Q: The target is a bacterial nucleoside 2-deoxyribosyltransferase, with this sequence: MLGESKNAGHLIAFVAMPFSEKSKEHATGYFDEVLKHLITPAAVKANFNARTAKKAGSEVIQSTIVNDLDTADLVIVDLTEHNPNVLFELGMRIAFNKPVCLIRAKGTAPIFDIDHMLRVYDYNPSLWASTLLTDVPALSEFITETWKNKDTERSYLNILRENK

The starting design is a 90-residue minibinder: MDRRKIEKAAMAFFHIFSATFNYFNSGDDSEYDEEFRELFEELMEKLEKLFEDFQKSGGGDEDLEKFMKKKDKIFDEFEDKMEEKLEEEQ

Predicted structure:
Amino acid sequence: MLGESKNAGHLIAFVAMPFSEKSKEHATGYFDEVLKHLITPAAVKANFNARTAKKAGSEVIQSTIVNDLDTADLVIVDLTEHNPNVLFELGMRIAFNKPVCLIRAKGTAPIFDIDHMLRVYDYNPSLWASTLLTDVPALSEFITETWKNKDTERSYLNILRENK
Amino acid sequence: MDRRKIEKAAMAFFHIFSATFNYFNSGDDSEYDEEFRELFEELMEKLEKLFEDFQKSGGGDEDLEKFMKKKDKIFDEFEDKMEEKLEEEQ
């Protein structure tokens, strides 16, 4: 059913995103700001309760991450910085053949196969209040469209496996 | 955990990550050098070996937990080496 069942009408979105402690391209805490001011508000507008694996780094947490990737209604993946753990989690979600919503900061280098086969939302990395007034509703619509079309969209796994 | 799902996840990850690396390593003015290529190849070798070990296991929950923990250590080592290399070039 719903994850923690906090609200009967809410769906669960698991967010796979970089941790900023090791990034040289963005200030410490930048991805925390992306989560707080962009992803979470956009997901809530689209009727999703957003969760991350940030506090799930313990030994027990590893199997919890796999379970969250398998059971979440949607997985939102931030491709910014091409973080290898995030890309691995994307691979797992694709393998589970379940809905995925791809985002990245404008200016992030494209991943050729992904950009030709899947939609990616490019958000403004500045996170200015005026910019967020545009990005939050637009990302919310992007999430809603992804969810609406989840049963009719071409799966990345099928493309990798058979048809290239 | 279904063994086939893990195989498909590995295929998807290797494809995505290889495409990312080739993009960064393709131009005349590439930001990567031979040391970055060696780090990438080392990462891929360790992950392939780890995947082979998982395929030889029973594929149960305990085996998956061990796989995920080793994967995290491999990624942490790779990221540390990449960060050190980037700092040296700054």

Where do they meet?

A: Binder helix 1 lies across a largely hydrophobic stretch of the target, from P84 to F96, and reaches the loop around P110. Binder helix 3 covers the target's Q62, V66, N85 and F88. All structures and outcomes here are computed predictions, untested by experiment.

Q: Binder T20, in helix 1, rests against the target's H82. Is T20->V predicted to let the binder engage the target more strongly?

A: Yes, more strongly. V20 keeps that contact and adds the target's I111. Trading a hydroxyl for a methyl preserves the shape and probably suits this nonpolar neighbor better. This mutant becomes the current lead.

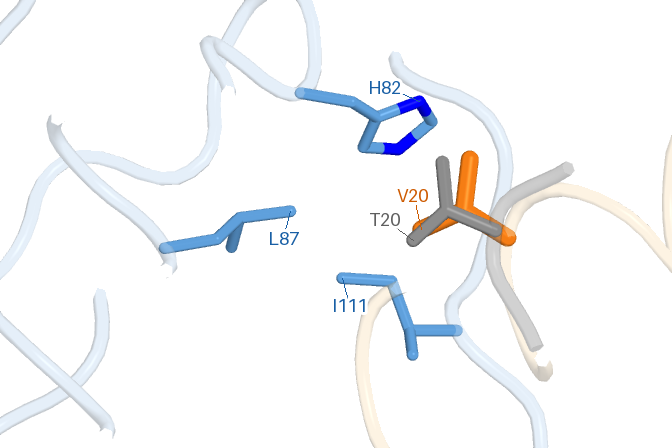
T20->V beside target H82, L87 and I111, with the old side chain gray, the new one orange and target residues blue. The close-ups each come from a single predicted structure, whose polar contacts are dashed; a bond that most other predictions lack is treated as absent in the text.

Q: Binder A9, in helix 1, packs against target M92. What is the expected affinity change for A9->E?

A: A large decrease, so the mutation is dropped. No reliable bound arrangement emerges. Glutamate likely forces both bulk and charge into a tight, nonpolar spot.

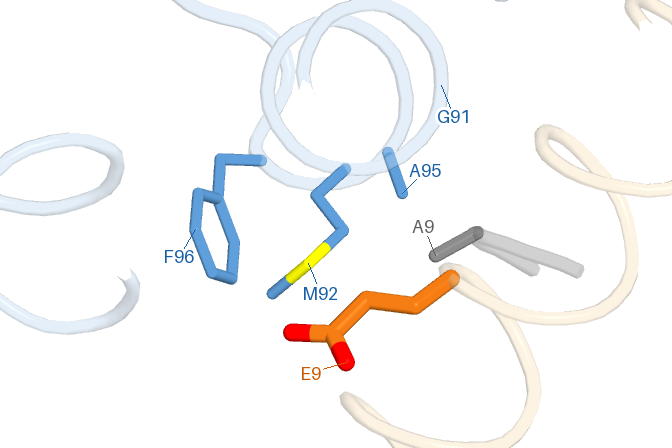
A9->E with target G91, M92, A95 and F96.

Q: Binder A19, in helix 1, only grazes target I111 and F112. Weaker or stronger in the prediction: the binder with A19->I?

A: Much weaker, and it is discarded. I19 reaches target I111 and D113, but binder I16 loses target I111 and binder F13 loses target P84. The branched side chain may nudge the helix out of its seat.

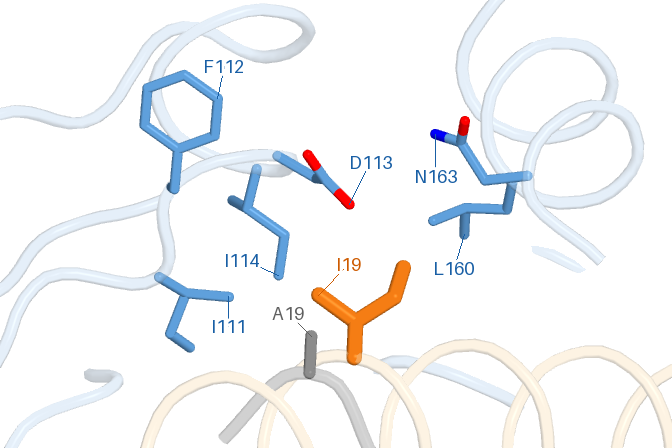
A19->I near target I111, F112, D113 and I114.

Q: Binder A12, in helix 1, sits on target G91 and I94. Which way does predicted affinity move with A12->I?

A: Upward. I12 keeps both and extends to target A95, L160 and R161, apparently filling nonpolar space that alanine leaves empty. Binder K8 also gains a hydrogen bond to the backbone of target R161. The current lead now carries V20 and I12.

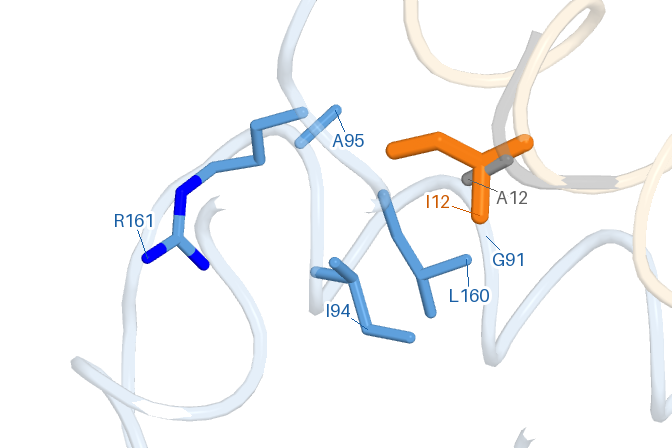
A12->I among target G91, I94, A95, L160 and R161.

Q: Will A9->H, at the binder alanine touching target M92, strengthen modelled binding?

A: No, it weakens it, and A9 stays. H9 contacts target F88, G91 and M92, hydrogen bonding to the backbones of F88 and M92, yet binder M1, F13 and F24 each lose a contact. The ring probably takes more room than this spot offers.

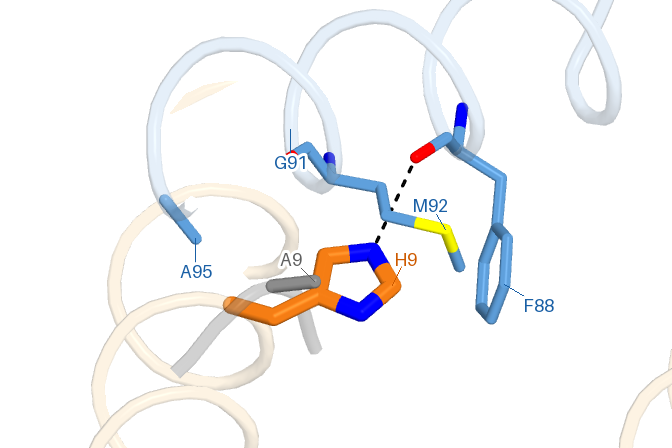
A9->H with target F88, G91, M92 and A95.

Q: What affinity change is expected for A9->D with D76->E? Binder A9 meets target M92, while D76, in helix 3, just brushes target K22.

A: A large decrease, with no dependable placement of the binder. Neither is kept. Aspartate at 9 is the likely cause, by analogy with glutamate, but the two effects cannot be separated.

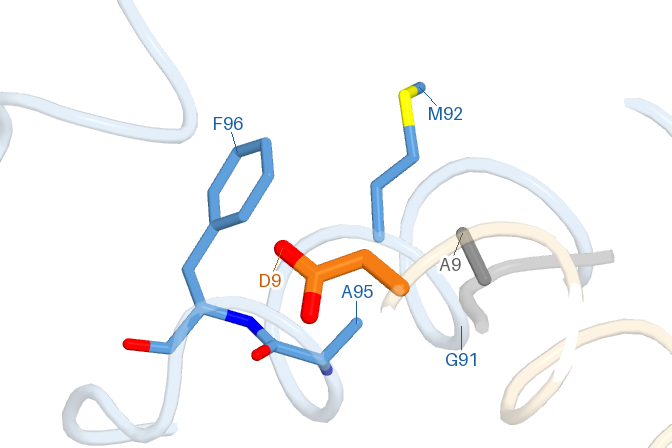
A9->D near target G91, M92, A95 and F96, with the mutant laid onto the earlier design's pose.

Q: Binder M68, in helix 3, lies against target Q62, V66 and M92. Is the binder with M68->W predicted to be weaker or stronger?

A: Weaker, so methionine remains. W68 retains those partners and adds target F88, but binder L64 loses target V66. A rigid ring may fit less well than a flexible chain.

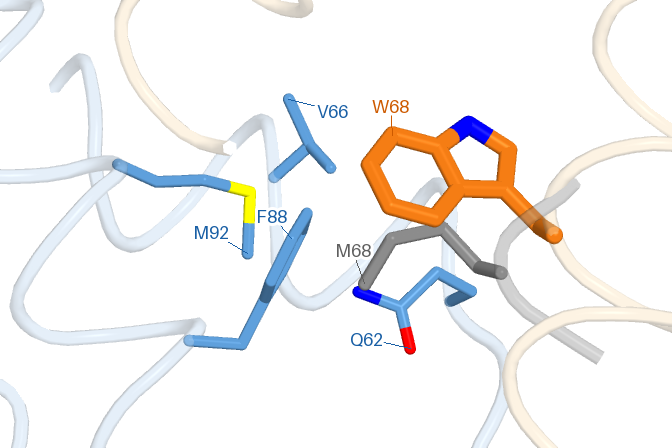
M68->W with target Q62, V66, F88 and M92.

Q: In binder helix 1, A10 hardly reaches target F88, and I12 contacts target G91, I94, A95, L160 and R161. Where does computed affinity go with A10->I and I12->Y together?

A: Downward, and both are set aside. I10 packs against target F88, but Y12 lacks the L160 contact, and binder K8 loses its hydrogen bond to target R161. Tyrosine may be too large, though either mutation could be responsible.

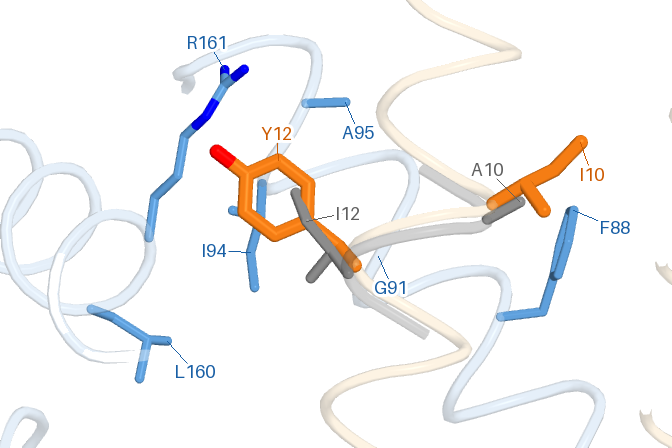
I12->Y and A10->I near target F88, G91, I94, A95, L160 and R161.

Q: Binder K8, in helix 1, touches target A95 and R161 and hydrogen bonds to the latter's backbone. Will K8->H tighten predicted binding?

A: No, it is about as strong, and the current lead stands. H8 makes the same contacts, although binder I12 and H15 lose target L160. Lysine's charge seems dispensable here.

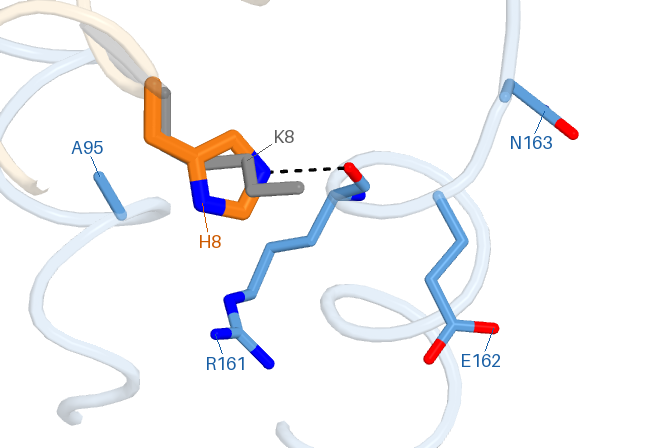
K8->H beside target A95, R161, E162 and N163.

Q: Binder M11, in helix 1, skims target N163, and D72, in helix 3, hydrogen bonds to target Q62. What is the expected affinity change for M11->N with D72->T?

A: An increase, and both join the current lead. N11 has no lasting target contact, T72 keeps the bond to Q62, and binder D76 gains a hydrogen bond to target N85. Helix 3 may settle better, but neither mutation can be credited alone.

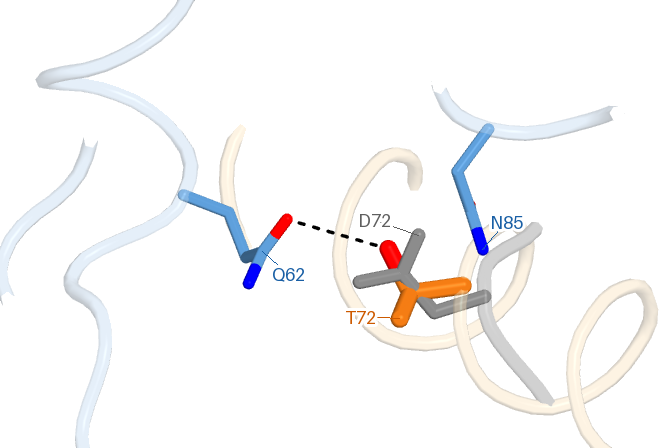
D72->T with target Q62 and N85.

Q: Binder E79, in helix 3, forms a salt bridge with target K24 and rests on target P84. Weaker or stronger, as modelled, with E79->Q?

A: Neither, so E79 stays. Q79 keeps P84 and gives up the salt bridge, suggesting that this charge pair contributes little.

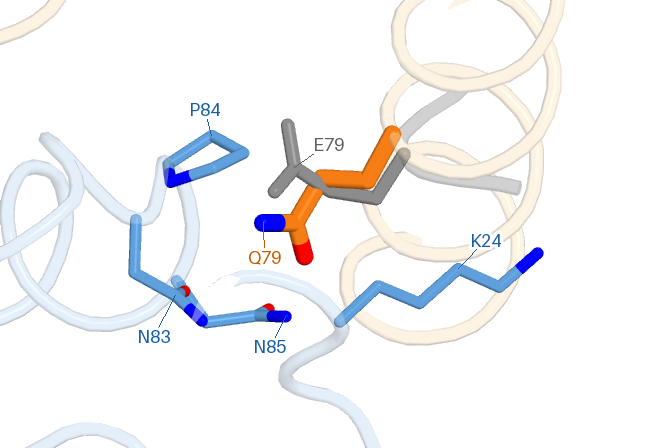
E79->Q near target K24, N83, P84 and N85.

Q: Binder A9 contacts target M92, and L64, in helix 3, contacts target V66. Which direction does predicted affinity take with A9->D plus L64->S?

A: Sharply downward, and both are dropped. The complex has no trustworthy arrangement. Serine could cost a hydrophobic contact, but aspartate at 9 might explain the result by itself.

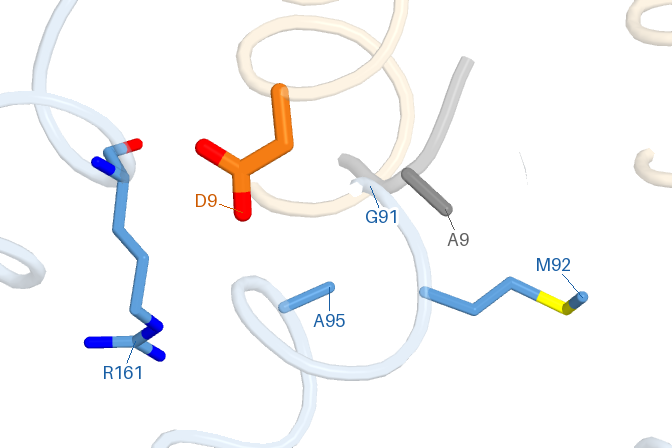
A9->D near target G91, M92, A95 and R161, with the mutant overlaid on the earlier design's pose.

Q: Binder F13, in helix 1, nestles against target P84, L87 and F88. Is F13->Y, paired with A9->D at the target M92 contact, expected to strengthen binding?

A: No, it binds far less strongly in the prediction, again without a reliable pose. Neither is retained. Every mutant containing D9 fares this way, so little can be concluded about tyrosine at 13.

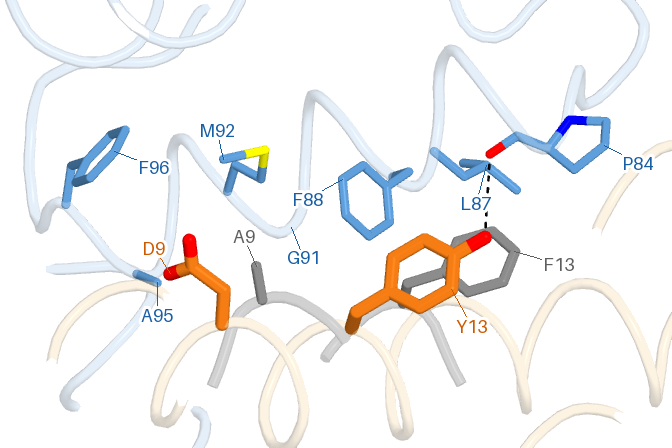
F13->Y and A9->D with target P84, L87, F88, G91, M92, A95 and F96.

Q: Binder K81, in helix 3, has no persistent target contact. What affinity change is expected for K81->L?

A: None to speak of, and it is not adopted. Leucine makes no steady contact either, presumably being too far from the target to matter.

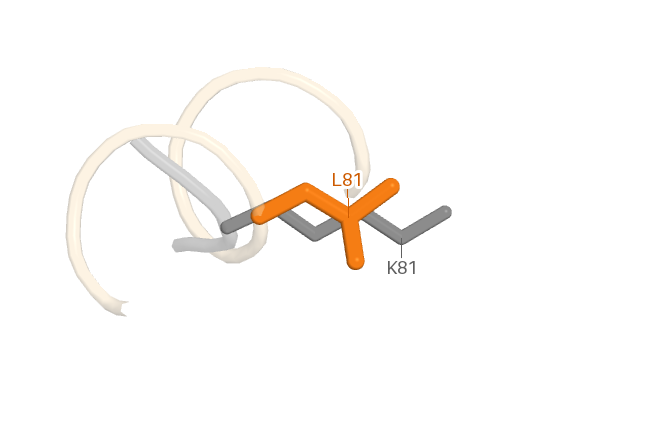
K81->L, with no target residue close enough to be drawn.

Q: Is predicted binding weaker or stronger with M68->Y, replacing the binder methionine against target Q62, V66 and M92?

A: Weaker, so M68 stays. Y68 keeps Q62 and V66, adds target I65 and hydrogen bonds to target E89, but loses M92. As with tryptophan, an aromatic ring seems a poorer fit despite its new contacts.

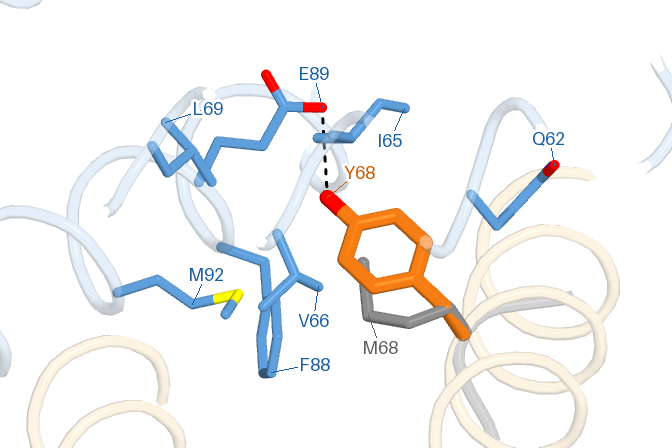
M68->Y among target Q62, I65, V66, E89 and M92.

Q: Binder A19 lightly touches target I111. Which way does computed affinity move with A19->S?

A: Nowhere; it stays put, as does the current lead. S19 hydrogen bonds to the backbone of target F112, perhaps only replacing a bond to water. Set beside isoleucine, this suggests that small size is what counts.

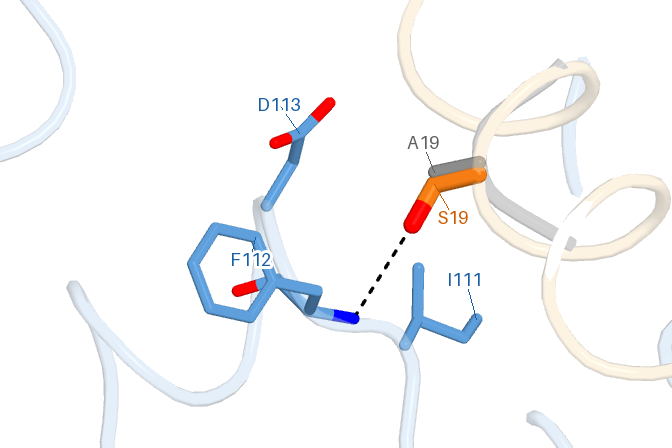
A19->S beside target I111, F112 and D113.

Q: Which design is best overall?

A: The one carrying T20->V, A12->I, M11->N and D72->T. It is predicted to bind far better than the start, with a confidently modelled interface.

Its sequence is: MDRRKIEKAANIFFHIFSAVFNYFNSGDDSEYDEEFRELFEELMEKLEKLFEDFQKSGGGDEDLEKFMKKKTKIFDEFEDKMEEKLEEEQ

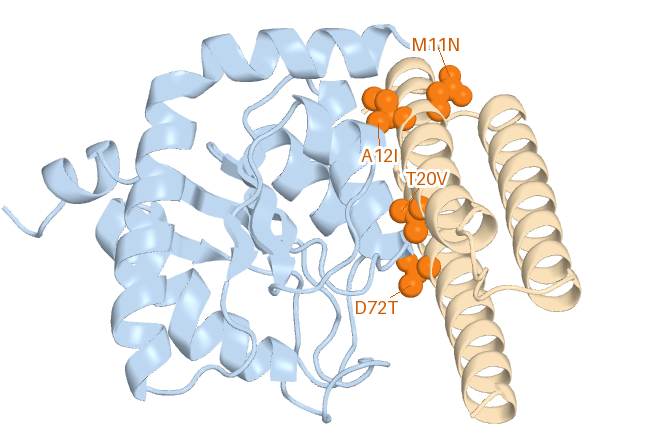
The final complex, with the target pale blue, the binder pale orange and side chains that differ from the start as orange spheres.

Q: What does this target want from a binder?

A: The predictions favor a closely fitted hydrophobic face on helix 1: isoleucine at 12 against target G91, I94 and A95, valine at 20 against target H82 and I111, alanine at 9, and a small residue at 19. Binder F13, I16 and F17 cover target L87 and its neighbors, while F67 and F75 cover target F88, though none is varied alone.

On helix 3, the predictions favor flexible methionine at 68, and polar threonine at 72 in combination with asparagine at 11. Charge at binder positions 8, 79 and 81 appears to matter little. They disfavor acidic or bulky residues at 9, isoleucine at 19 and aromatic rings at 68, where extra contacts do not appear to compensate for poor fit.